# Designing a nanobody against ribonuclease VapC

The target is ribonuclease VapC: MILADTSIWIDYLAREDHALRTLLQQDKILVHPLLIGELAMGNLRNRANILGFLHELPFAAFVLNAEVLELLETHLLFGRGIGYIDAHLLASVRATAGASLWTRDRRLHDIATELGVAYTG

The starting nanobody, numbered sequentially along its chain, is: EVQLVESGGGVVQPGGSLRLSCVASRIISGAHIMAWYRQTPGNQRDWLATIVVEVENFYADSVKGRFTVSRDNAKNTVYLQMNSLRPEDTALYYCRDQQTQYWGQGTLVTVSS

This is the structural model for those sequences.
């Protein structure tokens, strides 16, 4: 199962990348509440349909904020150019068996690789 | 495994209100993301609302402003408060654990004059 970040979803919604569509058709894509919230802040075409579609996908395990902050301290992830939502996505992927994180952000990808959860396909 | 049991359905007049409950059979410490759906005969289940611990709730446009989702962790219960009910709200209502994808059995809501 693959958790795709906002950068991947934006490209898909703009119809510039079909790789996500293939994985969606194979039932391999997870979502996350903070990812959905971040996408919802954008100017979505077909907003009702897209949000409904996202909520029909399987969700990665949700990690409480205190545990995400513990991850940052334990793995020294602070100051590496990733955001708060990125930290939540990393924590959730680590908590979800067999999951990987897919991103176009090089800094987030490098951290995901260090944690052994980067999607490379 | 988690068993989910919906209740509180019934017959109500247009404009009326109902509160649905979804009770988990045991403490849902990992059930941080719960959702409500509804289904009419011959159709797929429609997403209505998602409640997430520590995050703002999400609502489908069709129910925003009329339905409110809430939870009582001490009772392992999630609620759907339905106000200003309309005949088109007639359906089987389901709760779902979004992480495990387990469904409840459903509770019937009928809105008729």
């Amino acid at each position: 199962m693959i958790l795709a970040d906002t950068s991947i979803w934006i490209d898909y919604l703009a119809r510039e990348d079909h790789a996500l569509r293939t994985l969606l058709q194979q039932d391999k894509i997870l979502v996350h509440p903070l990812l959905i919230g971040e996408l919802a802040m954008g100017n979505l075409r077909n907003r009702a349909n897209i949000l409904g579609f996202l909520h029909e996908l399987p969700f990665a395990a949700f990690v409480l904020n205190a545990e995400v902050l513990e991850l940052l301290e334990t793995h020294l992830l602070f100051g590496r150019g990733i955001g708060y939502i990125d930290a939540h996505l990393l924590a959730s992927v680590r908590a979800t068996a067999g999951a990987s994180l897919w991103t176009r952000d090089r800094r987030l990808h490098d951290i995901a690789t260090e944690l052994g959860v980067a999607y490379t396909g | 495994e988690v068993q989910l049991v919906e209740s509180g359905g019934g017959v109500v007049q247009p404009g009326g209100s109902l509160r649905l409950s979804c009770v988990a059979s045991r403490i849902i410490s990992g059930a941080h993301i719960m959702a409500w759906y509804r289904q009419t005969p011959g159709n797929q289940r429609d997403w209505l609302a998602t409640i997430v611990v520590e995050v703002e709730n999400f609502y489908a446009d069709s129910v925003k402003g009329r339905f409110t989702v809430s939870r009582d962790n001490a009772k392992n219960t999630v609620y759907l408060q339905m106000n200003s009910l309309r005949p088109e709200d007639t359906a089987l209502y389901y709760c779902r654990d979004q992480q495990t994808q387990y469904w409840g059995q459903g509770t019937l809501v009928t809105v008729s004059s």

All structures and outcomes here come from computation, and none was measured in an experiment.

## Trial 1

Q98→F + Q101→L greatly reduces predicted binding. In the starting design, CDR3 residue Q98 hydrogen-bonds to the backbone of target H55 and F59, while Q101 rests on target P58. The variant has no reliable placement on the target. Phenylalanine cannot form glutamine's side-chain hydrogen bond, a plausible cost, though the two changes are not separated here.

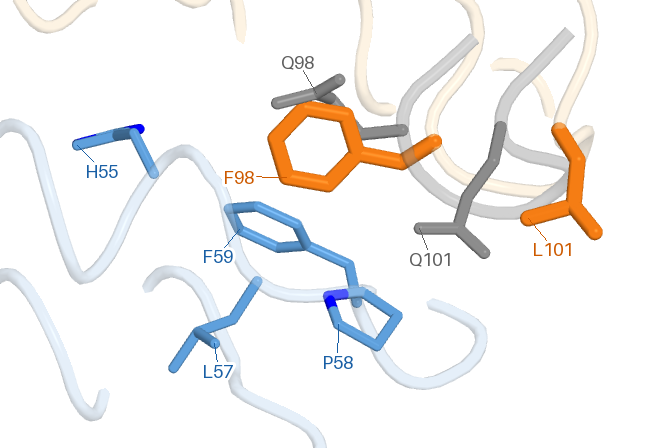
Q98→F + Q101→L overlaid on the earlier pose near target H55, P58 and F59, with old side chains gray, new ones orange and target residues blue. Only one of the repeated predictions is pictured each time, with dashes for its possible hydrogen bonds; the text counts only contacts that most of the models share.

## Trial 2

With V52→I, predicted affinity falls. Both side chains at this CDR2 position lie against target P33 and F62. Isoleucine adds a carbon but gains no partner, which suggests that valine already fills the available space.

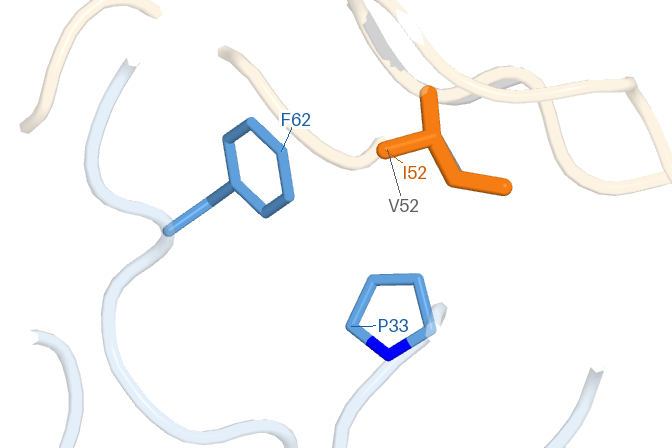
V52→I beside target P33 and F62.

## Trial 3

I33→L + Q99→V leaves predicted binding essentially unchanged, so the starting design remains the incumbent. In CDR1, leucine keeps isoleucine's contacts with target P33 and F59 but loses F62. In CDR3, valine covers target A61 as glutamine did. Binder R96 gains a hydrogen bond to the backbone of target H55, while binder H32 loses one to that of F62, perhaps an even trade.

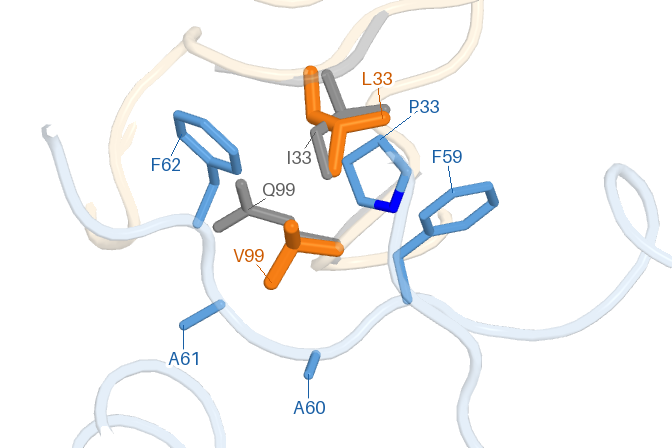
I33→L + Q99→V with target P33, F59, A61 and F62.

## Trial 4

The modelled interface deteriorates sharply with E54→L + V55→Y, both in CDR2. E54 lies against target L64 and hydrogen-bonds to the backbone of target N65, whereas leucine only grazes L64 and has no polar group to make that bond. Tyrosine retains valine's contact with target L34 but gives up F62. Either loss could contribute.

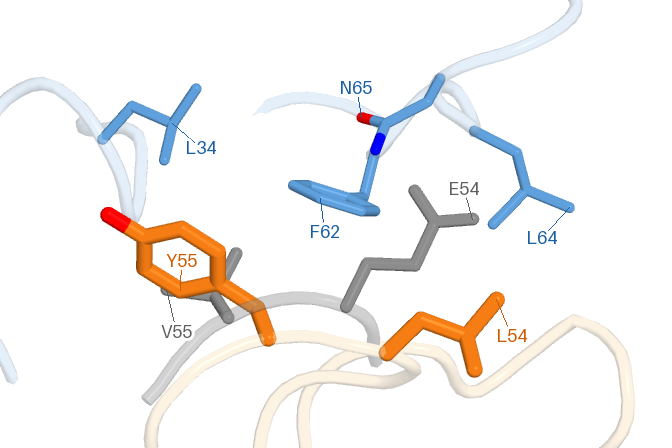
E54→L + V55→Y near target L34, F62, L64 and N65.

## Trial 5

E54→Y alone makes predicted affinity much lower, and the model no longer settles on a binding position. Glutamate's compact carboxylate can accept a hydrogen bond from the backbone of target N65, and a bulky ring probably cannot reproduce that geometry.

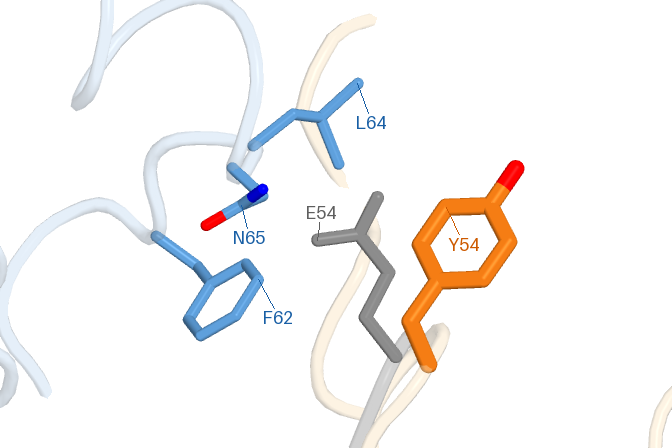
E54→Y beside target F62, L64 and N65.

## Trial 6

V55→E is predicted to destabilize the complex. Valine sits against target L34 and F62, but glutamate finds no lasting partner. Binder H32 also loses its hold on target F62 and L64, although binder Q99 picks up target F59. A charged group may be poorly accommodated beside this hydrophobic patch.

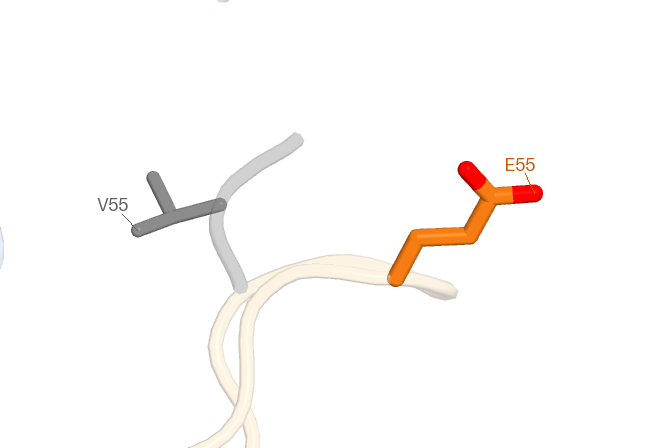
V55→E, with the old binder overlaid on the new pose and no target residue close enough to draw.

## Trial 7

Predicted binding is reduced by V55→R. Arginine reaches target L34 but not F62, and binder H32 loses the same contacts as in trial 6, while binder E54 gains packing against target N65. Since opposite charges fare alike, the likely problem is having a long, charged side chain here, whatever its sign.

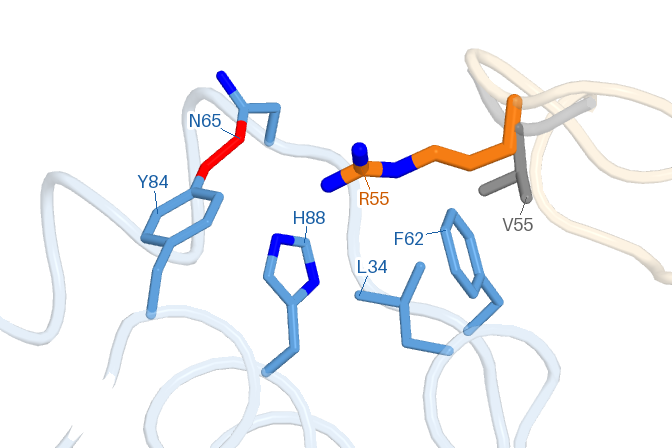
V55→R among target L34, F62, N65, Y84 and H88.

## Trial 8

For T50→V + V53→I, both in CDR2, predicted affinity falls steeply. T50 packs against and hydrogen-bonds to target H55, and V53 touches target F62 and L64. Valine resembles threonine in shape but lacks its hydroxyl, while isoleucine adds bulk at 53. With no dependable model of the complex, neither explanation can be singled out.

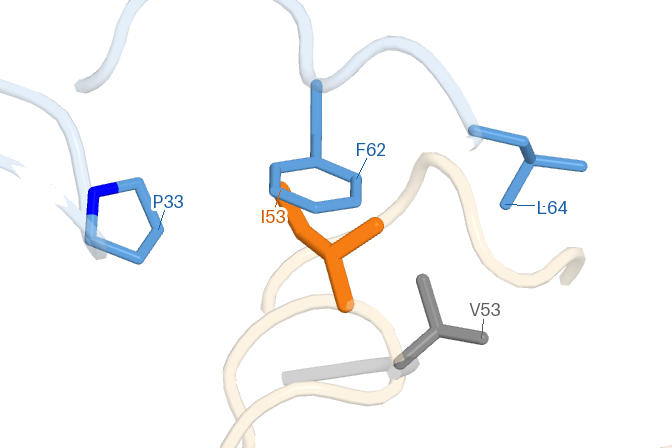
V53→I overlaid on the earlier pose near target P33, F62 and L64.

## Trial 9

I33→V + F58→L improves predicted binding and becomes the incumbent. Valine preserves isoleucine's contacts with target P33, F59 and F62. In CDR2, F58 covers target P33, I36, G37 and H55, whereas leucine only brushes I36, A40 and H55.

Elsewhere, framework residue D61 gains a salt bridge with target R47, and binder E54 adds packing and a hydrogen bond with target N65. Binder W47 and T50 lose some packing, and Q98 loses its backbone pairing with target F59. The smaller side chains may let the nanobody settle differently, but neither change can be credited alone.

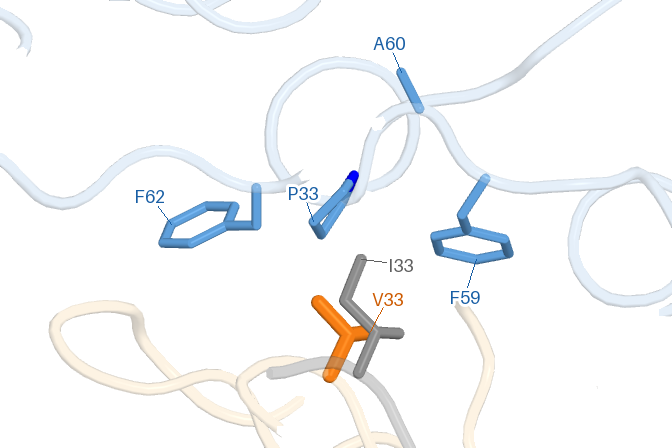
I33→V with target P33, F59, A60 and F62.

## Trial 10

Predicted affinity is far lower with T50→S + V53→L, and no trustworthy pose emerges. The incumbent's T50 hydrogen-bonds to target H55, and its V53 meets target F62. Serine keeps a hydroxyl, so that group alone does not rescue the pair. As in trial 8, the cause could be losing threonine, enlarging residue 53, or both.

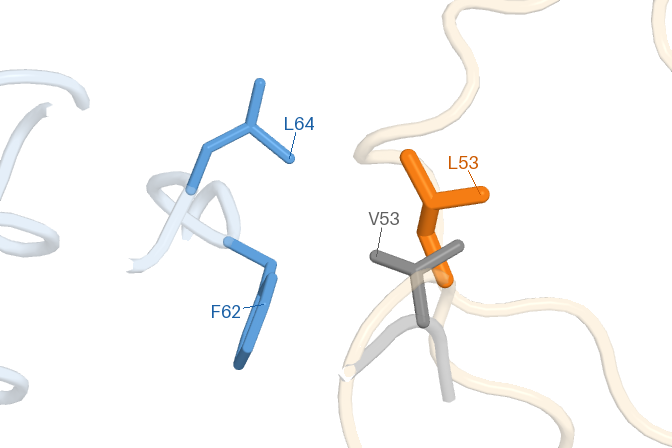
V53→L beside target F62 and L64.

## Trial 11

V55→S + Q99→N is predicted to destabilize the complex substantially. Serine loses valine's contacts with target L34 and F62. Asparagine hydrogen-bonds to the backbone of target F59 and A60, a stretch that glutamine only skims. Binder A31, Q98 and Q101 also gain hydrogen bonds, but binder H32 and V33 come off target F62. Extra hydrogen bonds evidently do not ensure a better prediction, and the responsible change is unclear.

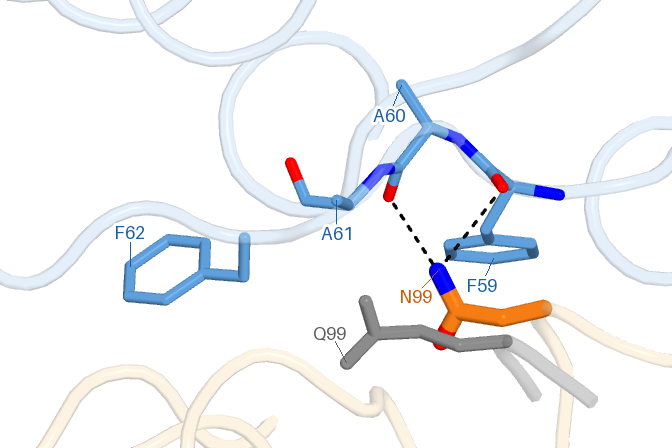
Q99→N along target F59, A60, A61 and F62.

## Trial 12

Predicted affinity rises with A31→G, which is carried forward. This CDR1 alanine has no persistent target contact, and glycine lightly touches target F62 and L64. Binder Q99 gains a hydrogen bond to the backbone of target A60, while binder H32 and V33 lose packing on F62, and H32 on L64 too. These contacts do not clearly explain the gain, though glycine may allow a more favorable loop shape.

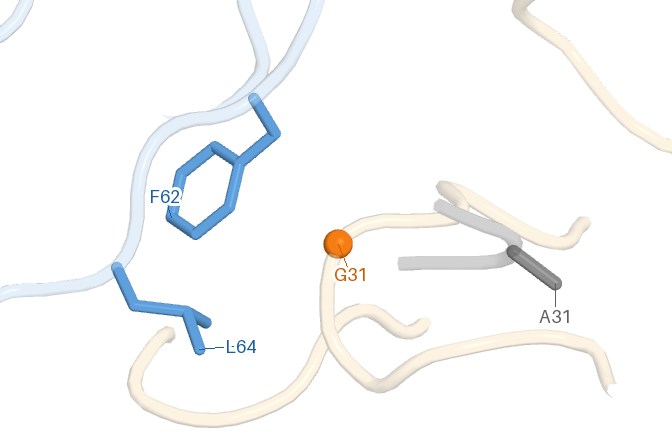
A31→G near target F62 and L64, with the old binder overlaid on the new pose.

## Trial 13

L58→I + Q101→N causes a large drop in predicted affinity. Residue 58 remains in light contact, trading target I36 and A40 for P33 while staying near H55. The shorter asparagine loses glutamine's contact with target P58. Binder V53 and Q99 gain some packing, but E54 loses packing on target N65 and Q99 its bond to target A60. Isoleucine's branch near the backbone may shift the fit, although it is not tested alone.

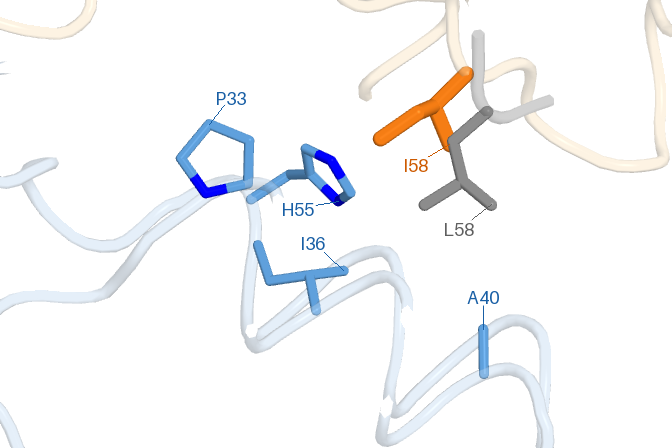
L58→I near target P33, I36, A40 and H55.

## Trial 14

With T100→K, the modelled interface deteriorates severely. Neither side chain at this CDR3 position makes a stable target contact. However, binder W47 and R96 lose their hydrogen bonds to target H55, and binder Q99 loses its bond to target A60. The effect looks indirect: threonine, which favors an extended backbone, may help hold CDR3 in place.

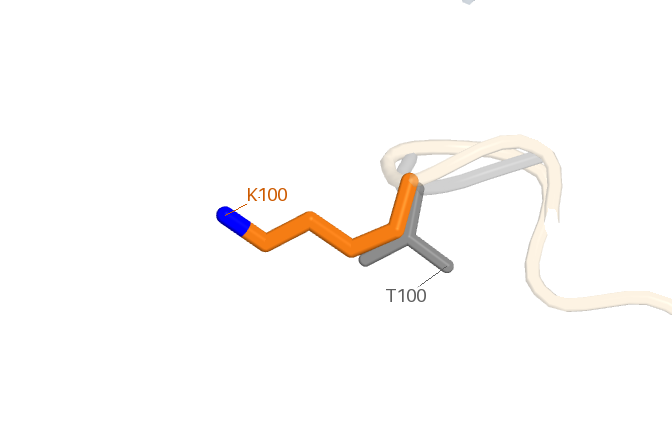
T100→K, with no target residue close enough to draw.

## Trial 15

H32→A + V53→P + V55→G is predicted to stabilize the complex and becomes the incumbent. H32 has by now lost its target contacts, and alanine makes none. Proline packs against target F62, which valine only grazes, while glycine gives up target L34 and F62. Binder V33 and E54 gain contact with F62, and binder L58 settles onto target I36.

Proline and glycine may together favor a CDR2 turn that fits around F62, though no change is isolated. Valine's contacts at 55 are dispensable in this combination.

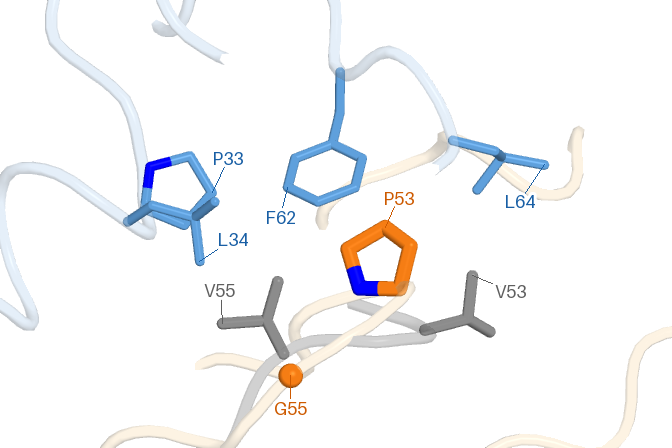
V53→P + V55→G near target P33, L34, F62 and L64.

## Trial 16

Predicted binding is about the same with G30→E + Q101→G, so the incumbent stays. In CDR1, glutamate packs against target L64, which glycine only skims. Residue 101 loses target P58, and binder Q98 loses its backbone pairing with target F59, which the incumbent has regained. The effects may be individually small or may cancel.

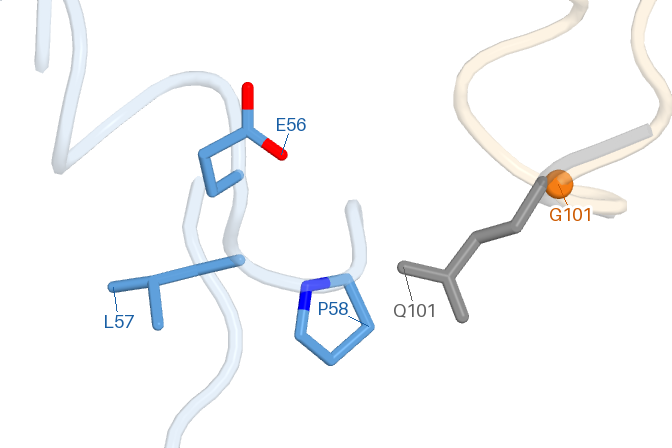
Q101→G beside target E56, L57 and P58.

## Trial 17

Q101→L leaves predicted affinity effectively unchanged and is not kept. Leucine rests on target P58 as glutamine does. Binder T50 and R96 gain contacts with target H55 and E56, respectively, while binder W47 loses its bond to H55, and V52 and E54 lose target F62. This tolerance points to Q98→F as the likelier cause in trial 1, although the background differs.

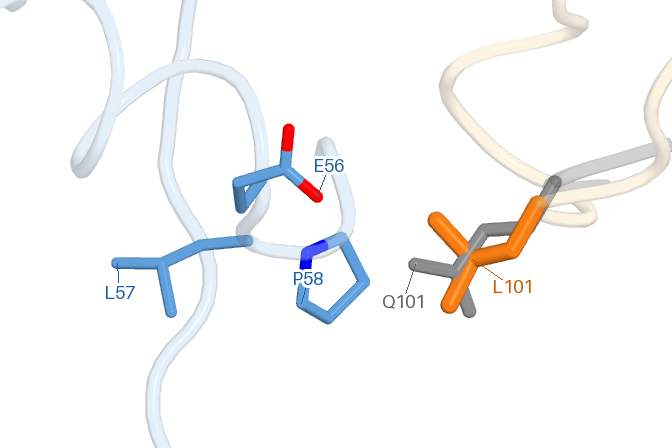
Q101→L beside target E56, L57 and P58.

## Trial 18

G31→S makes no appreciable difference to predicted binding, and the incumbent is retained. Serine packs against target L64, where glycine touches L64 and F62 only lightly. That added contact apparently brings little net benefit.

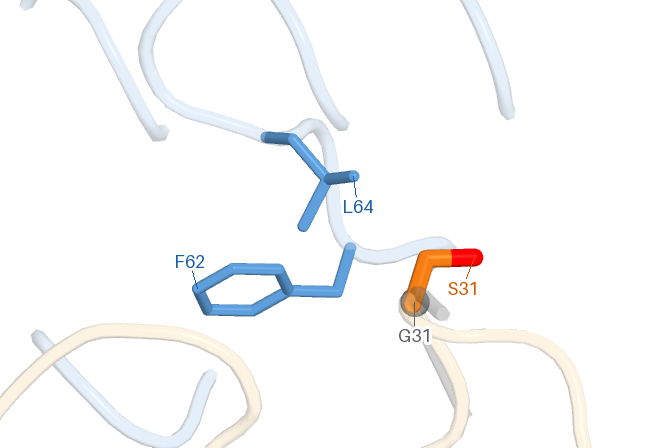
G31→S near target F62 and L64.

## What the predictions favor

The best design comes from trial 15 and carries A31→G + H32→A + I33→V + V53→P + V55→G + F58→L. Its interface is confidently modelled, and its predicted binding is greatly improved over the start.

Its sequence is: EVQLVESGGGVVQPGGSLRLSCVASRIISGGAVMAWYRQTPGNQRDWLATIVPEGENLYADSVKGRFTVSRDNAKNTVYLQMNSLRPEDTALYYCRDQQTQYWGQGTLVTVSS

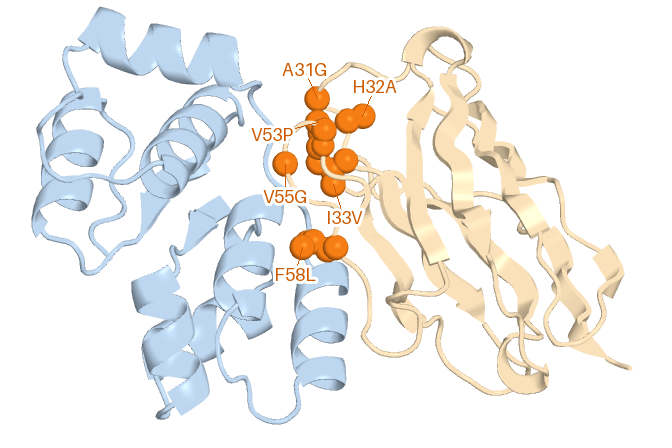
The final complex, with the target pale blue, the binder pale orange and side chains that differ from the start as orange spheres.

The predictions favor compact hydrophobic side chains around target P33, F59 and F62, supplied by binder V33, V52 and P53. Binder L58 covers target I36. Small residues suit binder positions 31, 32 and 55, although the last two are supported only in combination with P53.

Polar groups are favored at several anchors. Binder W47 and T50 hydrogen-bond to target H55, and Y37, R96 and Q98 engage its backbone. Binder Q98 and Q99 also bond to the backbone of target F59 and A60. Binder E54 reaches the backbone of target N65, and D61 pairs with target R47, despite the like charge of binder K64 nearby. Binder position 101 accepts glutamine or leucine against target P58.

The changes to avoid in the binder are extra bulk at 52, an aromatic ring at 54, long charged side chains at 55 and lysine at 100. Replacing Q98, replacing T50 while enlarging residue 53, and placing isoleucine at 58 are also disfavored, though that evidence comes only from paired changes.